# Substitutions in an antibody Fv against a YgiT-type zinc finger protein

The target is a YgiT-type zinc finger protein from a Spirochaetales bacterium.

Target sequence: MMEEILCPHCQVVKTMTLIRQTEIFEEGGKSITYEIEFFRCPDCHEEWEEEAQLDRNLKAAREAYDRL

Starting Fv, numbered sequentially along its heavy (H:) and light (L:) chains: VH: EVQLVESGGGVVQPGGSLRLSCAVSGFPVRNSRMHWVRQAPGKGLDWVSLINYDGNSKYYADSVKGRFTISRDSSKNSLYLQMNSLRTEDTALYYCAKLTVSKIGRQRLLEWIWGQGTMVTVSS VL: DIQMTQSPSSLSASVGDRVTITCRASQSIYSALNWYQQKPGKAPKLLIYVASKLASGVPSRFSGSGSGTDFTLTISSLQPEDFATYYCQQRLGIPHTFGPGTKVDIK

Structure prediction before any mutation:
């Protein structure tokens, strides 16, 4: 649930800010919209994904592209 | 510094058991998807198992399902692979691995962290 | 499980050659494919993800293409440090299966 994760920049384990947002990408005159999730460090603002988040985010983008 | 160190390999007869360990430093294992991947001498990479960040979702290659069990111990920051009913085709160098992903907008920096591996030899 | 095959299993080439390696999936994996380079005694190094995106620090002579079931890794001008074994890996579903590898040797 709450993610106590090591920030690689800060080198300290802390509760990361979980970000869920809409990503919009223009390609070939088409607008691709999908939902993504990632972590942001509250102190240094570095953004990153755990592998499962990466897989889901890439899948969401792929599916959005396929619906065009 | 992020580091993965495997141990527990050895020589065992078919039908035997071994427990592999992966000591993790530089990040908490409890929040990470962790993998076991193996490579037989002179052969290719063979994905074996993963445990998801929630610790309860575990997945196995068909070739090891029912015989191998992945687990972790957050207090020791370690990953384990219990291998039962070993077969000669399980002979391989076993790695633990983690994918790291930094995000810069829509761009990503991906890096796999691998240990040095621990050798398992199954022979009669 | 999604089966991955690679062709050729090995090849010999000279420095400066253009090298093409192919990977085929047993079912459509869209663009969910990674390529790795492995040298003897070393852990694999990620080259390409999402079929065509270069990983950080990978020289531009490496490129990937394809979608669906057929994928290609190309080295535009082979360098001495490129003699290695190359693996594809599907990322569509768990288990994330690897191809059997393609060994690139000096001619």
């Amino acid at each position: 649930m709450m993610e106590e994760i090591l920030c690689p920049h800060c080198q300290v384990v802390k509760t990361m800010t979980l970000i869920r947002q809409t990503e919009i990408f223009e390609e070939g005159g088409k607008s691709i919209t999908y939902e993504i999730e990632f972590f942001r460090c509250p102190d240094c603002h570095e953004e990153w994904e755990e592998e499962a988040q990466l897989d889901r985010n890439l899948k969401a983008a792929r599916e959005a592209y396929d619906r065009l | 510094e992020v580091q993965l160190v495997e141990s527990g390999g050895g020589v065992v007869q078919p039908g035997g058991s071994l427990r592999l360990s992966c000591a993790v430093s530089g990040f908490p294992v409890r929040n990470s998807r962790m993998h076991w991947v193996r490579q037989a001498p002179g052969k290719g990479l063979d994905w074996v198992s993963l445990i998801n960040y929630d610790g309860n979702s575990k997945y196995y290659a068909d070739s090891v399902k029912g015989r191998f069990t992945i687990s972790r111990d957050s207090s020791k920051n370690s990953l384990y692979l219990q291998m039962n009913s070993l077969r000669t085709e399980d002979t391989a160098l076993y790695y633990c691995a983690k994918l790291t992903v930094s995000k810069i907008g829509r761009q990503r920096l991906l890096e796999w962290i691998w240990g040095q591996g621990t050798m398992v030899t199954v022979s009669s | 499980d999604i089966q991955m095959t690679q062709s050729p299993s090995s090849l010999s080439a000279s420095v400066g050659d253009r090298v093409t390696i192919t990977c085929r999936a047993s079912q459509s994996i869209y663009s969910a494919l990674n390529w790795y380079q492995q040298k003897p005694g070393k852990a694999p190094k990620l080259l390409i993800y999402v079929a065509s995106k270069l990983a950080s620090g990978v020289p531009s002579r490496f490129s990937g293409s394809g979608s669906g079931t057929d994928f290609t890794l190309t080295i535009s001008s082979l360098q001495p440090e490129d003699f290695a074994t190359y693996y594809c890996q599907q990322r569509l579903g768990i288990p994330h299966t690897f191809g059997p590898g393609t060994k690139v040797d000096i001619k």

All structures and effects on binding described here are computed predictions, not laboratory measurements.

Round 1. L:Y30F removes the hydroxyl from a CDR-L1 tyrosine that rests against target R62. The variant scores far below the starting design, which remains the template for further substitutions. It cannot be placed reliably on the target. Since the ring is retained, the hydroxyl probably matters, perhaps as a hydrogen-bonding group.

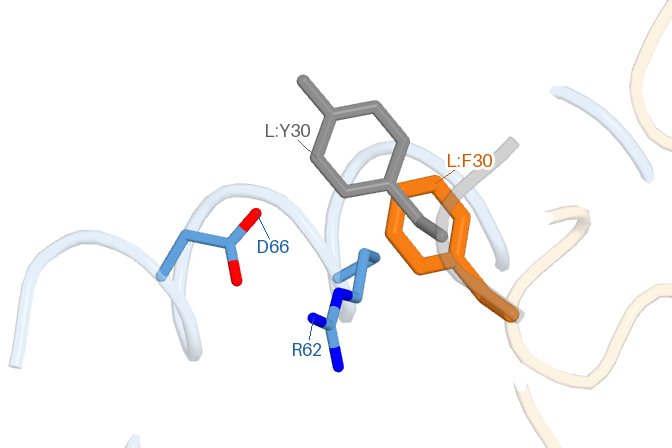
L:Y30F beside target R62 and D66, with the old side chain in gray, the new one in orange and target residues in blue. Each close-up shows one of several predicted models, with close polar atoms joined by dashes; the text follows the consensus of the predictions, so the two can differ.

Round 2. H:K103N/L:R91N neutralizes two basic residues. H:K103, in CDR-H3, lies against target F38, E47 and E49 and forms a backbone hydrogen bond with E47; L:R91, in CDR-L3, forms salt bridges with target E51 and D55. The result is a large predicted loss, with no dependable binding geometry. Removing positive charge from an acidic interface is a plausible cause, but neither substitution is isolated.

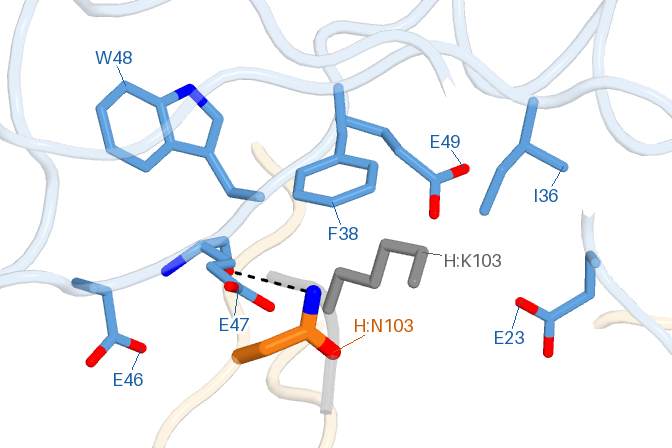
H:K103N with target F38, E47 and E49.

Round 3. H:G26W/H:Y53V enlarges a CDR-H1 glycine that grazes target L6 and shrinks a CDR-H2 tyrosine that covers target A52. The pair scores below the template, and its placement is uncertain. Either crowding by tryptophan or removal of the tyrosine ring could be responsible.

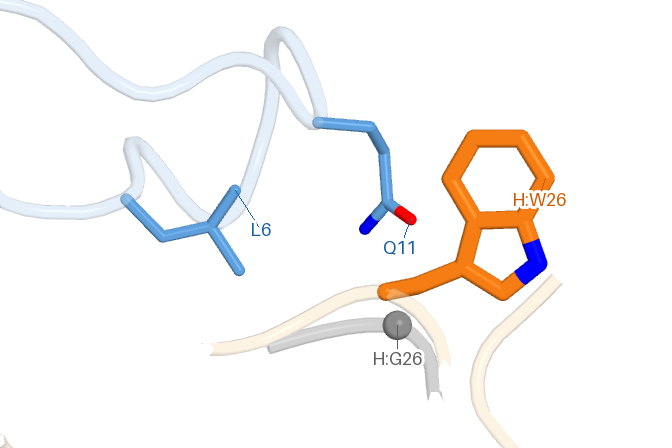
H:G26W near target L6 and Q11.

Round 4. H:P28A/L:Y30F replaces a CDR-H1 proline that contacts target L6, along with the tyrosine beside target R62. The combination is predicted to be severely damaging and yields no trustworthy complex. L:Y30F has a similar effect alone, so little can be concluded about the proline.

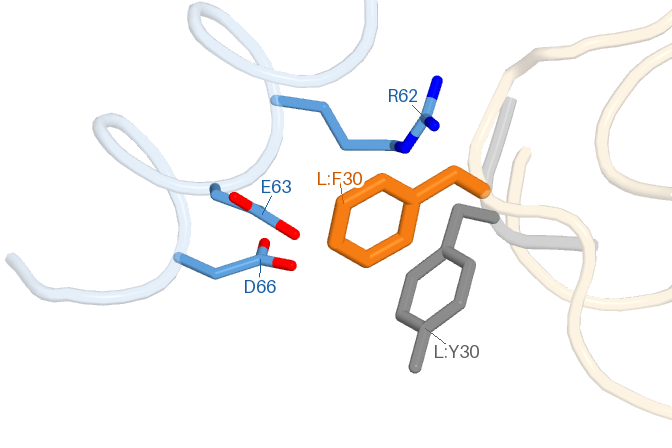
L:Y30F, overlaid on the earlier design's pose, with target R62, E63 and D66.

Round 5. H:S102Y/H:K103N changes adjacent CDR-H3 residues: the serine brushes target E47 and W48, while the lysine lies across target F38, E47 and E49. This variant scores far below the template, and its contacts cannot be assigned. H:K103N, shared with round 2, is a suspect, although the bulky tyrosine may contribute.

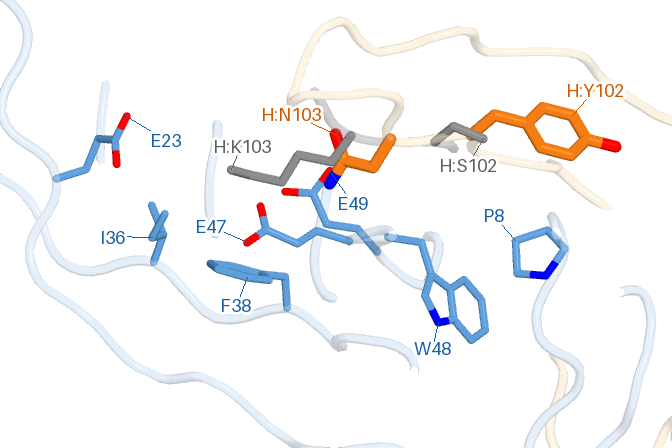
H:S102Y/H:K103N with target F38, E47, W48 and E49.

Round 6. H:R33S/H:R108K alters two arginines. H:R33, in CDR-H1, pairs with target E51 and D55 and touches A52; H:R108, in CDR-H3, pairs with target E49 and touches L54. A large predicted loss follows, without a reliable pose. Serine gives up both charge and reach, making it the likelier cause, though the effects are not separated.

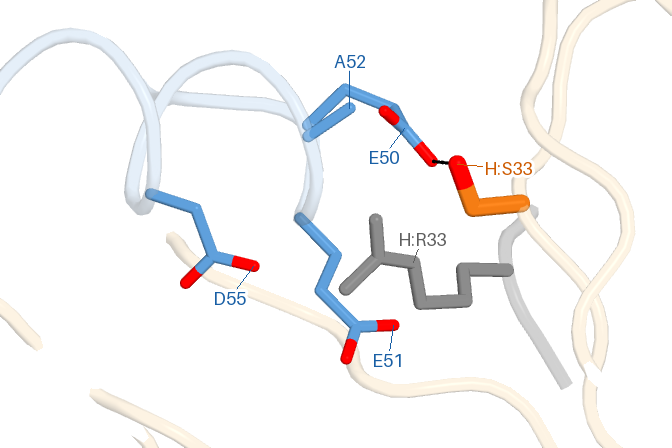
H:R33S with target E50, E51, A52 and D55.

Round 7. H:H35K/H:K103Y replaces a CDR-H1 histidine that hydrogen-bonds to target E51 and the lysine beside target F38, E47 and E49. The pair is predicted to be strongly damaging, and the binding mode is unresolved. Net charge is roughly preserved, which suggests that the position of a charge or the shape of its side chain also matters.

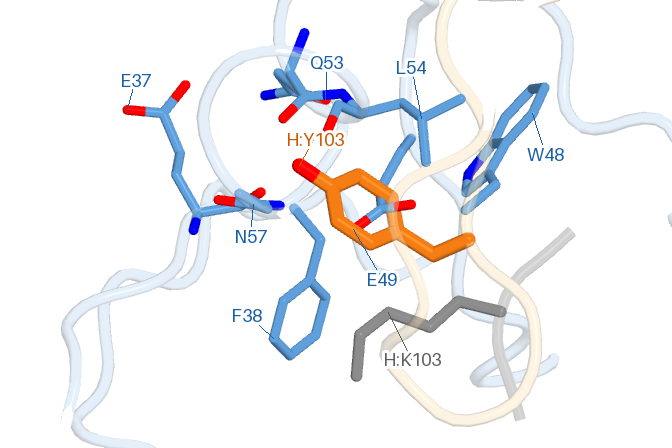
H:K103Y, overlaid on the earlier design's pose, with target F38, W48 and E49.

Round 8. H:S102M/L:H96R lengthens two residues that make only glancing contact, the CDR-H3 serine with target E47 and W48 and the CDR-L3 histidine with target E51 and D55. The pair brings a predicted gain and becomes the template. H:M102 lies against target E46 and W48, and L:R96 forms salt bridges with target E51 and D55. Elsewhere, H:V2 meets target L6 and H:T100 meets target P8. Both added packing and charge pairing plausibly help, so neither substitution takes sole credit.

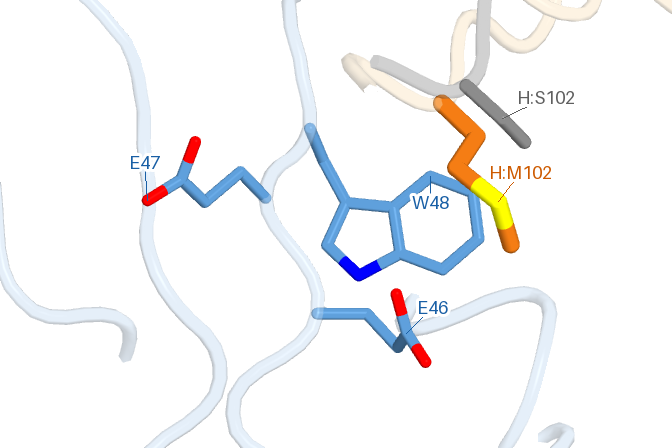
H:S102M with target E46, E47 and W48.

Round 9. L:S31D puts an acid at a CDR-L1 position with no consistent target contact. It scores above the template and is carried forward. L:D31 forms a salt bridge with target R62, and H:N31 gains a hydrogen bond to the backbone of target E3. The aspartate probably complements a basic spot on an otherwise largely acidic surface.

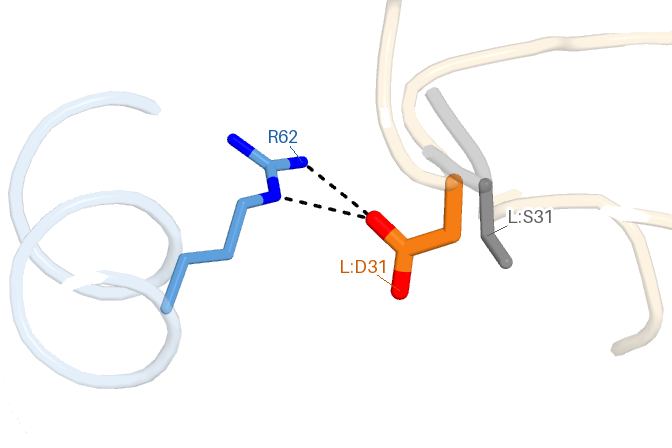
L:S31D beside target R62.

Round 10. L:A32V enlarges a CDR-L1 alanine that only skims target R62. The outcome is a predicted loss. Valine makes no more of that contact. H:P28 shifts from target E4 to V13, and H:N31 loses its bond to the target E3 backbone, while H:K103 and L:R91 add some packing. The branched side chain may nudge the whole Fv into a less favorable position.

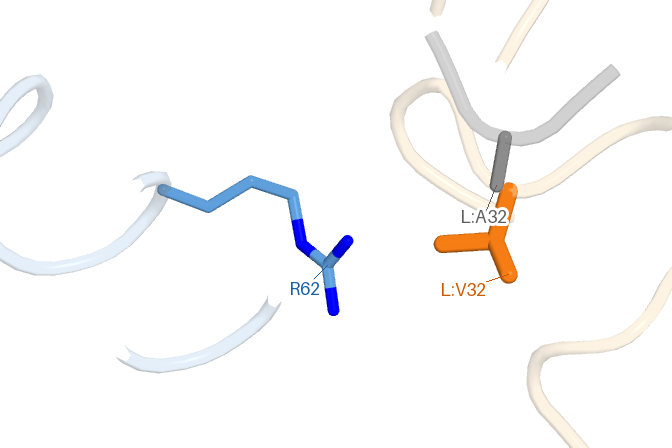
L:A32V beside target R62.

Round 11. H:K103L replaces a lysine that, in this template, contacts target F38 and holds target E47 through both a salt bridge and a backbone hydrogen bond. The variant scores far below the template. Leucine keeps the backbone bond and touches target F38, E47, W48 and E49, but cannot form the salt bridge. Contacts from H:N31, H:T100 and H:R106 to target E3, P8 and E23, respectively, also disappear. Hydrophobic packing apparently cannot replace a positive charge among these glutamates.

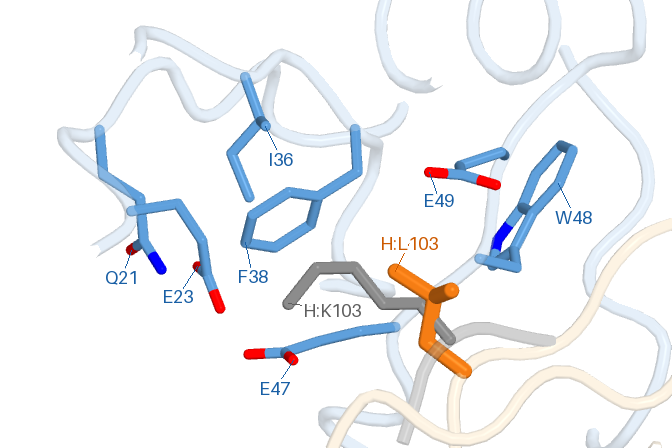
H:K103L with target E23, F38, E47, W48 and E49.

Round 12. H:R33V/H:R108K changes the arginine paired with target E51 and D55 and the one paired with target E49. It is predicted to be damaging. H:K108 preserves the bridge to target E49 and the contact with L54, whereas H:V33 merely touches target E51. H:N31 also loses its bonds to the backbone of target E3 and E4, though it gains another to E3. The missing H:R33 salt bridges are the likeliest explanation, but that substitution is not tested alone.

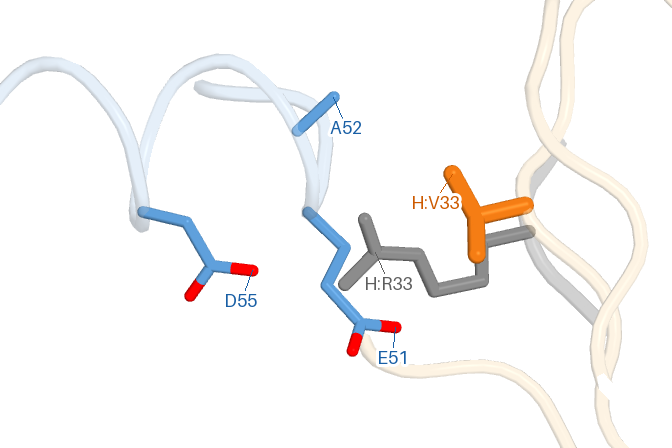
H:R33V with target E51, A52 and D55.

Round 13. H:S32E replaces a CDR-H1 serine in light contact with target E50. The predicted loss is large, and no convincing complex emerges. Repulsion from target E50, or a lack of room for the longer side chain, could explain it.

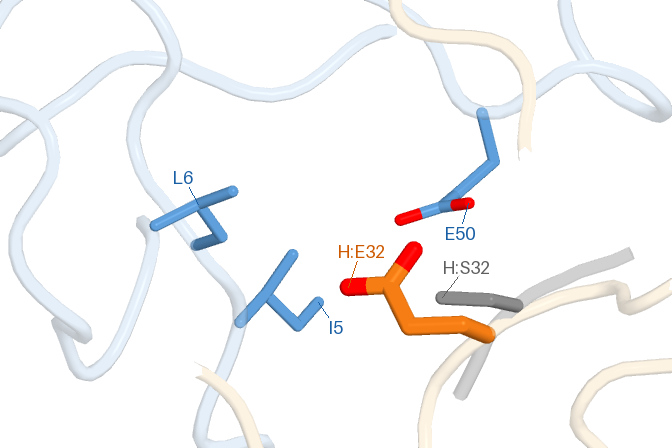
H:S32E with target I5, L6 and E50.

Round 14. L:D31V exchanges the aspartate paired with target R62 for a branched, nonpolar residue. It scores far below the template and has no well-defined pose. Valine cannot pair with arginine, and the results with serine, aspartate and valine together suggest a preference for an acid here.

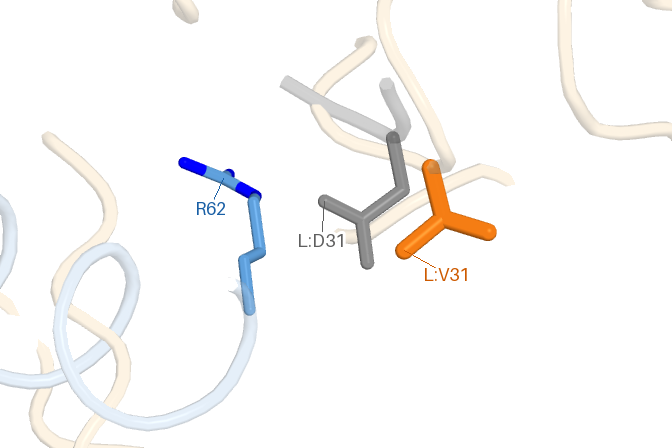
L:D31V, overlaid on the earlier design's pose, with target R62.

Round 15. L:A32T puts a branched, polar residue in place of the alanine at the edge of target R62. This is predicted to be damaging. Threonine makes no lasting target contact. As in round 10, H:P28 reaches target V13 and H:K103 reaches target E49, while H:N31 releases the target E3 backbone. The resemblance to valine points to size or branching as the likely problem.

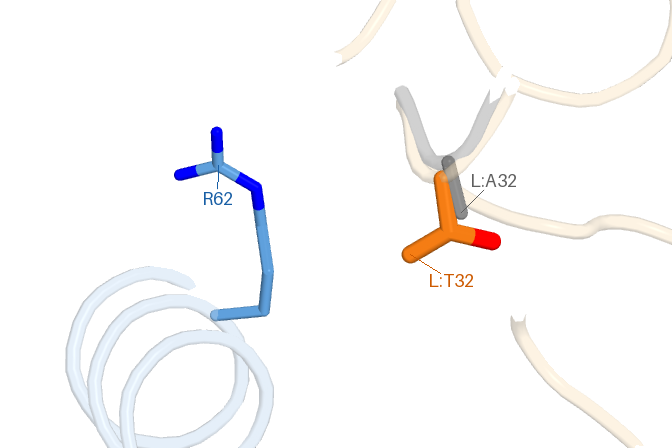
L:A32T beside target R62.

Round 16. H:K103F substitutes an aromatic ring for the lysine that touches target F38 and pairs with target E47. A large predicted loss results, leaving the Fv without a reliable placement. As with leucine, the missing charge is a probable cause, and the rigid ring may also fit poorly.

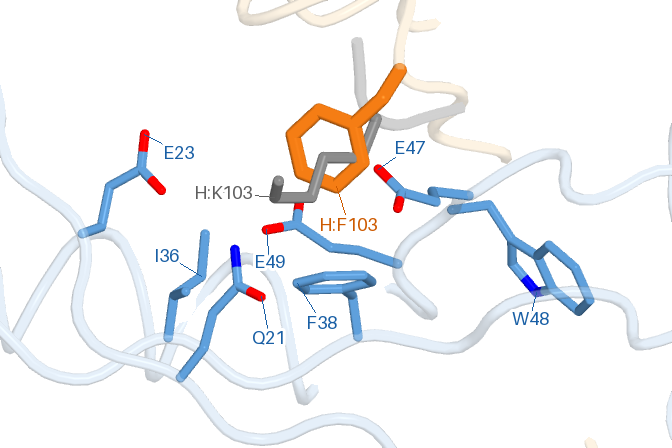
H:K103F with target E23, F38, E47 and E49.

Round 17. L:R91F substitutes an aromatic ring for the CDR-L3 arginine, which now pairs only with target D55. It is predicted to be advantageous and enters the template. L:F91 settles against target L58, although H:R33 loses contact with target A52 and the bridge from L:D31 to target R62 disappears. With H:R33 and L:R96 already engaging target E51 and D55, this position probably contributes more through hydrophobic packing than through another charge.

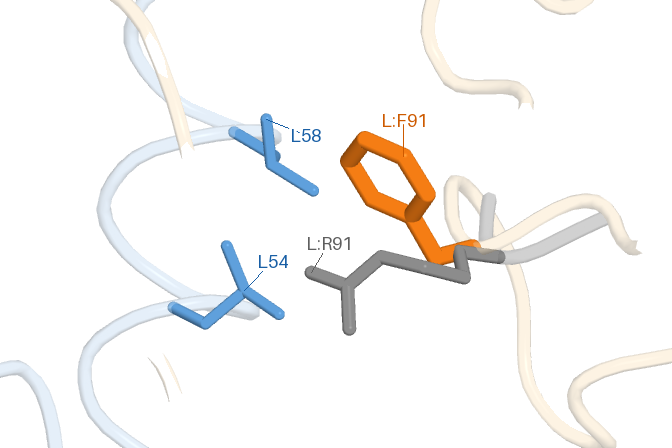
L:R91F with target L54 and L58, the old binder overlaid on the new pose.

The best design is the round 17 template, H:S102M/L:S31D/L:R91F/L:H96R. It scores far above the starting Fv, and its interface is predicted with confidence.

Final sequence: VH: EVQLVESGGGVVQPGGSLRLSCAVSGFPVRNSRMHWVRQAPGKGLDWVSLINYDGNSKYYADSVKGRFTISRDSSKNSLYLQMNSLRTEDTALYYCAKLTVMKIGRQRLLEWIWGQGTMVTVSS VL: DIQMTQSPSSLSASVGDRVTITCRASQSIYDALNWYQQKPGKAPKLLIYVASKLASGVPSRFSGSGSGTDFTLTISSLQPEDFATYYCQQFLGIPRTFGPGTKVDIK

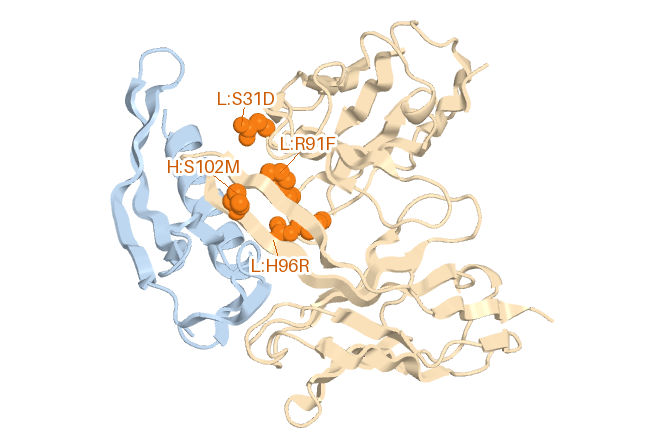
The final complex, with the target in pale blue, the binder in pale orange and side chains that differ from the start as orange spheres.

Against this target, the predictions favor long, basic side chains placed at specific acids. H:R33 and L:R96 engage target E51 and D55, H:K98 pairs with target E50, and H:R108 with target E49. H:K103, which ends up bridging target E23 and E47, has the strongest support, since every variant that replaces it shows a large predicted loss. The backbones of H:V101 and H:K103 also hydrogen-bond to the target strand at E49 and E47.

Around these charges, the predictions favor hydrophobic side chains, with H:M102 on target W48 and L:F91 on target L58, though the methionine is tested only alongside L:R96. In CDR-L1 they favor keeping L:Y30, which in the final model contacts target R62 and Y65 and hydrogen-bonds to D66. An acid at L:31 is also favored, although its salt bridge is absent from that model. They argue against removing the L:Y30 hydroxyl, placing valine at L:31 or branched residues at L:32, adding an acid at H:32, and neutralizing H:K103 or, less certainly, H:R33.